The target is human mitochondrial mRNA pseudouridine synthase RPUSD3: LGVRPVPEDAGFGTEARHQRQPRGSCQRSGPLGDQPFAGLLPKNLSREELVDALRAAVVDRKGPLVTLNKPQGLPVTGKPGELTLFSVLPELSQSLGLREQELQVVRASGKESSGLVLLSSCPQTASRLQKYFTHARRAQRPTATYCAVTDGIPAASEGKIQAALKLEHIDGVNLTVPVKAPSRKDILEGVKKTLSHFRVVATGSGCALVQLQPLTVFSSQLQVHMVLQLCPVLGDHMYSARVGTVLGQRFLLPAENNKPQRQVLDEALLRRLHLTPSQAAQLPLHLHLHRLLLPGTRARDTPVELLAPLPPYFSRTLQCLGLRLQ

The starting binder is a nanobody of 123 residues: EVQLVESGGGLVKPGGSLRLSCAASGFTFSRYAAAWFRQAPGKEREFVSAISWTGDTGYARSVKGRFTISRDNAKNSLYLQMNSLRAEDTAVYYCAAEPRLDEFYDAHWYDYWGQGTLVTVSS

The site spans several parts of the target, including loop residues T77 and K79, a helix bearing S127 and Q130, a strand from L167 to H169, the stretch from L188 to K192, and a loop containing V217 and F218. The nanobody meets them with its three binding loops, CDR1, CDR2 and CDR3, and with part of its framework. Numbering runs sequentially along each chain and follows no antibody scheme. All structures and binding outcomes here are computed, and none has been checked by experiment. Each mutant is made from, and compared with, the running best, which at first is the starting binder.

What happens when the binder takes Y32K, D102A and H108Y together? Y32 in CDR1 rests against target E189 and G190. In CDR3, D102 grazes target N174, and H108 lies against target Q130.

The combination is predicted to weaken binding. The nanobody adopts a different pose, in which K32 hydrogen-bonds to the backbone of target E158. Binder A102 makes a backbone hydrogen bond with target L228 and touches Q229 and L230, while binder Y108 meets target K180 and A181. With the whole interface rearranged, no single substitution can be blamed.

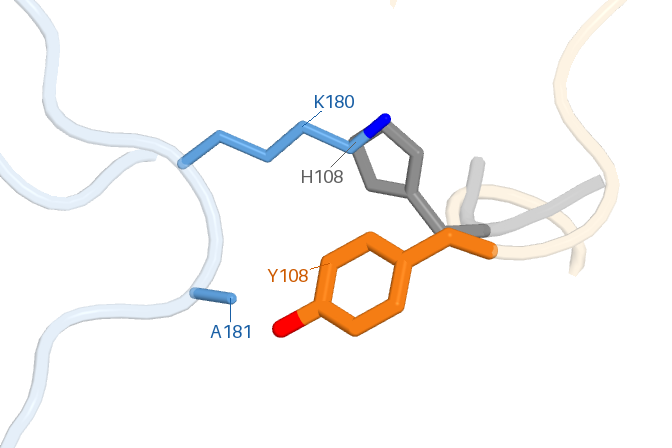
Binder H108Y with target K180 and A181, the earlier binder overlaid on the mutant's pose, with the old side chain in gray, the new one in orange and target residues in blue. Throughout, dashed lines are the polar contacts of just the one model drawn; the text follows the consensus of the predictions, so the two can differ.

How does the binder fare if R31V accompanies D102A and H108Y instead? R31, in CDR1, hydrogen-bonds to the backbone of target L167 and leans on target E189.

This mutant is expected to hurt binding badly. It cannot be placed reliably on the target, so there are no trustworthy new contacts to read. Valine cannot supply arginine's side-chain hydrogen bond, but its effect cannot be separated from those of the other substitutions.

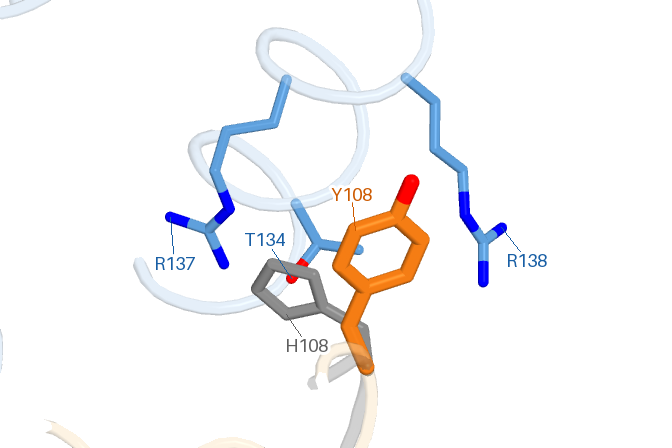
Binder H108Y with target T134, R137 and R138, the earlier binder overlaid on the mutant's pose.

What about pairing D102A with Y105E, both in CDR3? The old residues make only glancing contact, D102 with target N174 and Y105 with target T77.

Binding is predicted to be severely impaired, and again the pose is uncertain. The sparse original contacts do not explain so large a loss. One or both residues may help to shape CDR3, though this is conjecture.

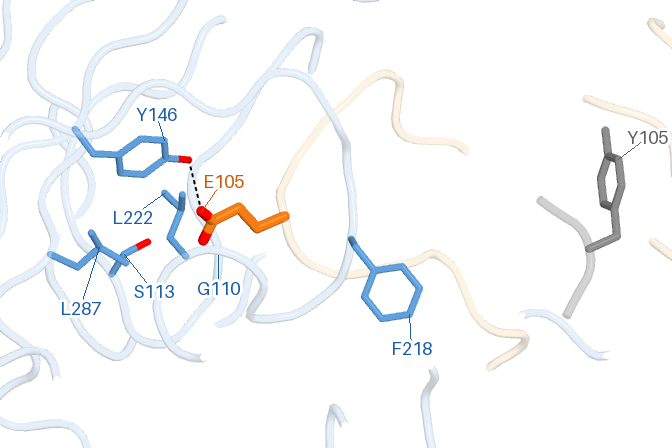
Binder Y105E with target G110, S113, Y146, F218, L222 and L287, the earlier binder overlaid on the mutant's pose.

What follows from combining P99Y with D102A and H108Y? P99, near the start of CDR3, sits against target G190 and K192.

These substitutions are predicted to weaken binding greatly, and no dependable pose emerges. Replacing a rigid proline with a bulky tyrosine could disturb the loop. However, every mutant so far also contains D102A, which makes it a suspect without isolating it. The starting binder remains the running best.

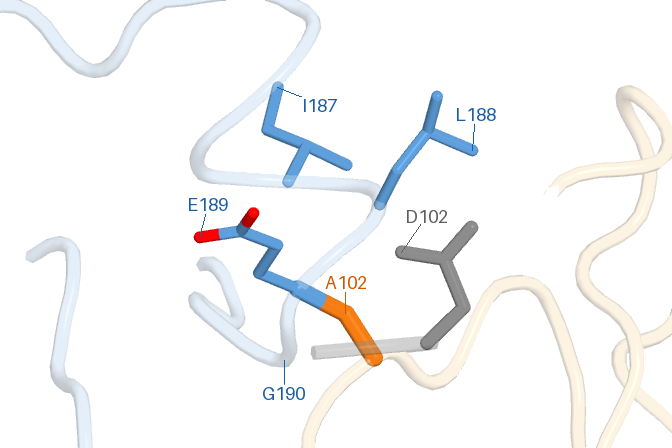
Binder D102A with target I187, L188, E189 and G190, the earlier binder overlaid on the mutant's pose.

What does R100G do on its own? This CDR3 arginine lies against target K192, V217 and F218, with its positive charge near that of the lysine.

The substitution is predicted to strengthen binding greatly, and the mutant becomes the running best. G100 makes a backbone-to-backbone hydrogen bond with target S219. Binder E98 gains a salt bridge to target K192, and binder D102 now touches and hydrogen-bonds to S219, although binder P99 loses contact with K192. Removing the arginine probably relieves charge repulsion and frees the lysine to pair with an acid. Glycine's small size and flexibility may also let the backbones approach each other.

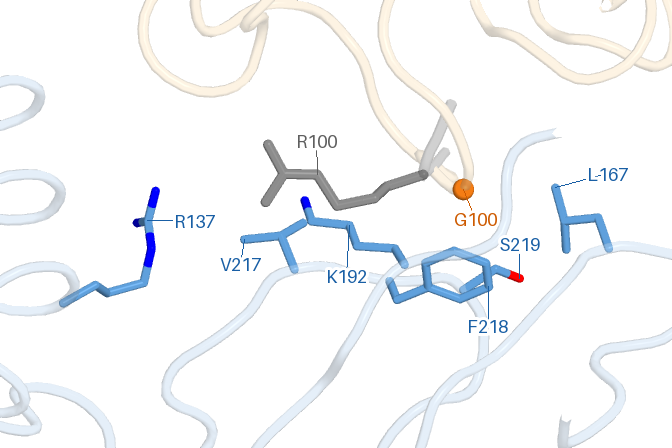
Binder R100G with target R137, L167, K192, V217, F218 and S219.

With G100 carried forward, what is the effect of T54S? In the running best, this CDR2 threonine only brushes target N174.

Predicted binding is about the same, so threonine stays. S54 hydrogen-bonds to N174, and binder E44 and R61 gain salt bridges to target K131 and E102, respectively. Meanwhile, binder E103 loses its hydrogen bond to the backbone of target T77, and binder Y105 leaves target V76 and F86. The gains and losses may simply cancel.

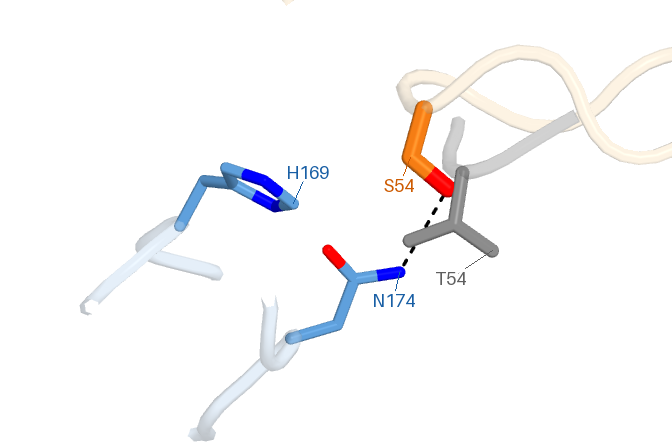
Binder T54S with target H169 and N174.

How does W109Q compare with the running best? The large aromatic side chain of W109, in CDR3, rests on target V217.

It is expected neither to help nor to hurt appreciably, and it is not kept. Q109 still touches V217, which suggests that this contact does not need an aromatic ring. Elsewhere, binder D102 replaces binder E103 as the hydrogen-bonding partner of target T77. Binder H108 gains contacts with target S127 and T134, while binder Y105 parts from target F86.

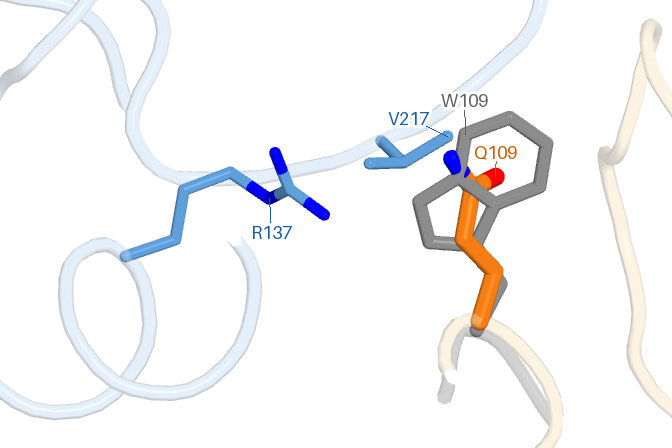
Binder W109Q with target R137 and V217.

And what if the same tryptophan, still resting on target V217, undergoes W109E?

This substitution is predicted to improve binding, and it joins R100G in the running best. E109 keeps the V217 contact and forms a salt bridge with target R137, while binder H108 gains contact with target S127. Glutamate and glutamine are nearly the same size, so their different outcomes point to the negative charge, which suits a neighboring target helix bearing R137 and R138.

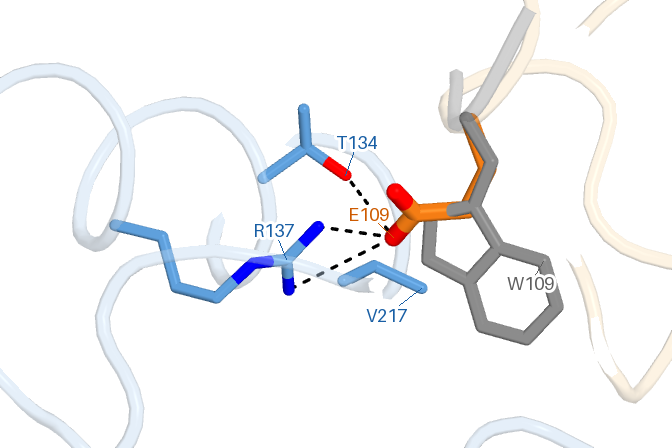
Binder W109E with target T134, R137 and V217.

What comes of W53S, in CDR2? This tryptophan spreads across target L167, E168, H169 and N174.

The change is expected to hurt binding and is set aside. S53 only skims L167 and N174, probably because it is too small to cover this strand surface. Binder R31 also loses its hydrogen bond to the L167 backbone and ends up near the like charge of target K166, and binder Y32 loses its hydrogen bond to the backbone of target I187. A new salt bridge from binder R61 to target E100 apparently does not compensate.

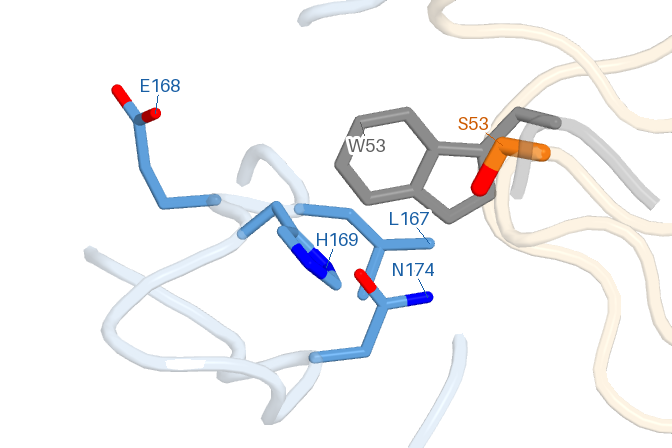
Binder W53S with target L167, E168, H169 and N174.

What does G58S do to binding? This CDR2 glycine has no consistent contact with the target.

The prediction is essentially unchanged, and the running best stays as it is. S58 just reaches target T77 and G78, so it probably buries little surface. Binder R61 gains a salt bridge to target E100 and a hydrogen bond to target Q101, while the salt bridge between binder E109 and target R137 disappears.

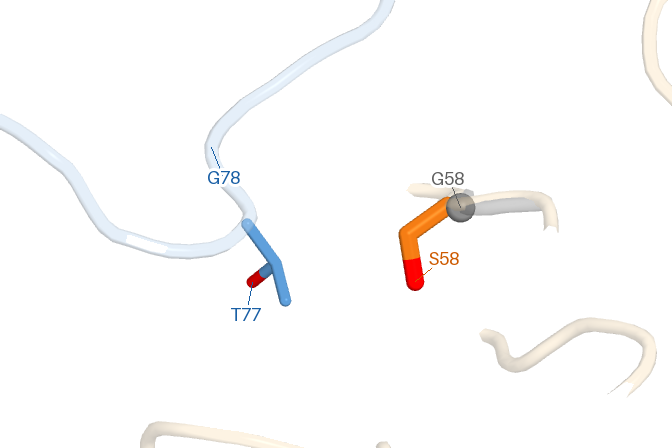
Binder G58S with target T77 and G78.

How about G58F, at the same glycine with no steady target partner?

Phenylalanine is predicted to strengthen binding, and it is carried forward with G100 and E109. Its ring lies against target T77 and G78, plausibly covering loop surface that serine can hardly reach. Binder F27 also gains contact with target L188, and binder H108 gains a backbone hydrogen bond with target T134. Binder E44 loses contact with target P123, and binder E109 loses its salt bridge to target R137. That bridge vanishes in both position 58 mutants without a net predicted cost, so any benefit of the negative charge may not depend on one fixed pairing.

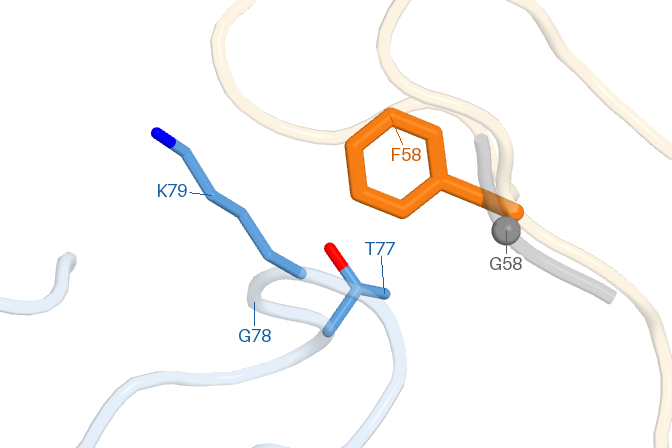
Binder G58F with target T77, G78 and K79.

On this background, what is the result of W53I? The tryptophan still covers target L167, E168, H169 and N174.

Little change in binding is predicted, and tryptophan is retained. I53 keeps contact with L167 and N174 but gives up E168 and H169. Binder R31 loses its hydrogen bond to the L167 backbone, as it does with W53S, so that loss alone is unlikely to explain the serine result. Although the backgrounds differ, the comparison suggests that hydrophobic bulk is what matters at position 53.

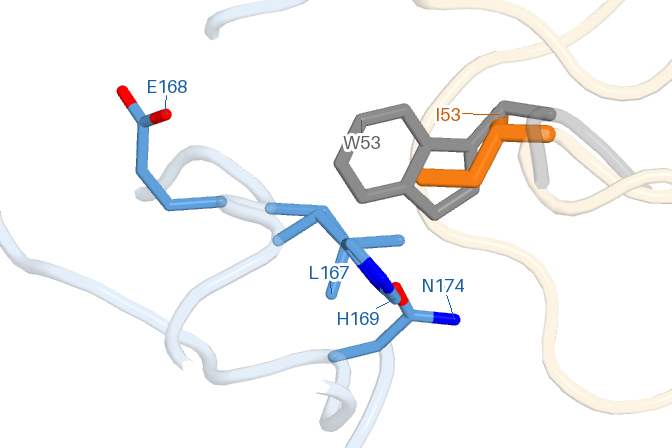
Binder W53I with target L167, E168, H169 and N174.

Where does E103Y leave the binder? This CDR3 glutamate touches target V76 and hydrogen-bonds to both the backbone and the side chain of target T77.

Binding is expected to stay about level, so the substitution is not adopted. Y103 keeps the V76 contact and hydrogen-bonds instead to the backbones of target S109 and K111. Binder F58 takes over from binder Y105 against target F86, and binder H108 loses its backbone hydrogen bond with target T134. One set of polar contacts seems to stand in for another.

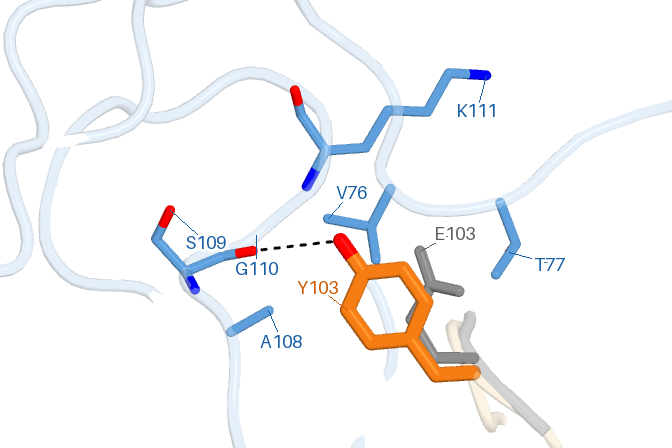
Binder E103Y with target V76, T77, A108, S109, G110 and K111.

What happens with T28L, in CDR1? The threonine touches target E189 and makes a backbone-to-backbone hydrogen bond with target L188.

The mutant is predicted to bind about as well as the running best, which stays in place. L28 preserves both interactions, though binder Y105 loses contact with target F86. The tolerance makes sense if this position works mainly through its backbone, which leucine offers just as threonine does.

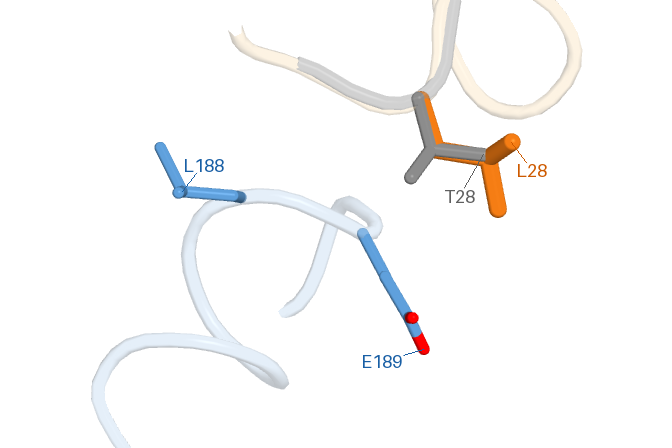
Binder T28L with target L188 and E189.

The best design overall carries G58F, R100G and W109E. It has a confidently modelled interface and is predicted to bind far better than the starting nanobody.

Its sequence is: EVQLVESGGGLVKPGGSLRLSCAASGFTFSRYAAAWFRQAPGKEREFVSAISWTGDTFYARSVKGRFTISRDNAKNSLYLQMNSLRAEDTAVYYCAAEPGLDEFYDAHEYDYWGQGTLVTVSS

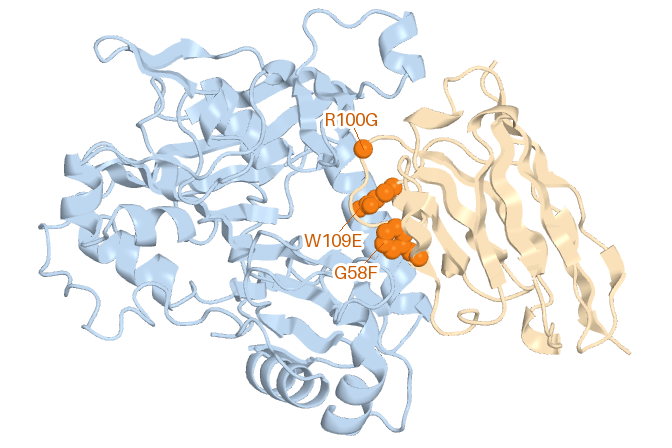
The whole final complex, with the target in pale blue, the binder in pale orange, and the G58F, R100G and W109E substitutions as orange spheres.

Against RPUSD3, the predictions most strongly favor glycine over arginine at binder position 100, with the backbone bonded to target S219 and the neighboring binder acids E98 and D102 engaging target K192 and S219. They also favor an acidic side chain at binder position 109, near the target's basic helix, and an aromatic ring at position 58, against target T77 and G78. Position 53 appears to need a sizeable hydrophobic residue over target L167 and N174, with either tryptophan or isoleucine serving.

Around these positions, binder F27, T28, R31 and Y32 hold the target's I187 to G190 stretch, while binder E44, D106, H108 and D111 line the helical surface from target Q124 to R138. Binder positions 28, 54 and 103 tolerate the alternatives tried. The predictions argue against a positive charge beside target K192 and against a small polar residue at position 53. They also disfavor every tested combination containing D102A, although that substitution's own share of the loss remains unknown.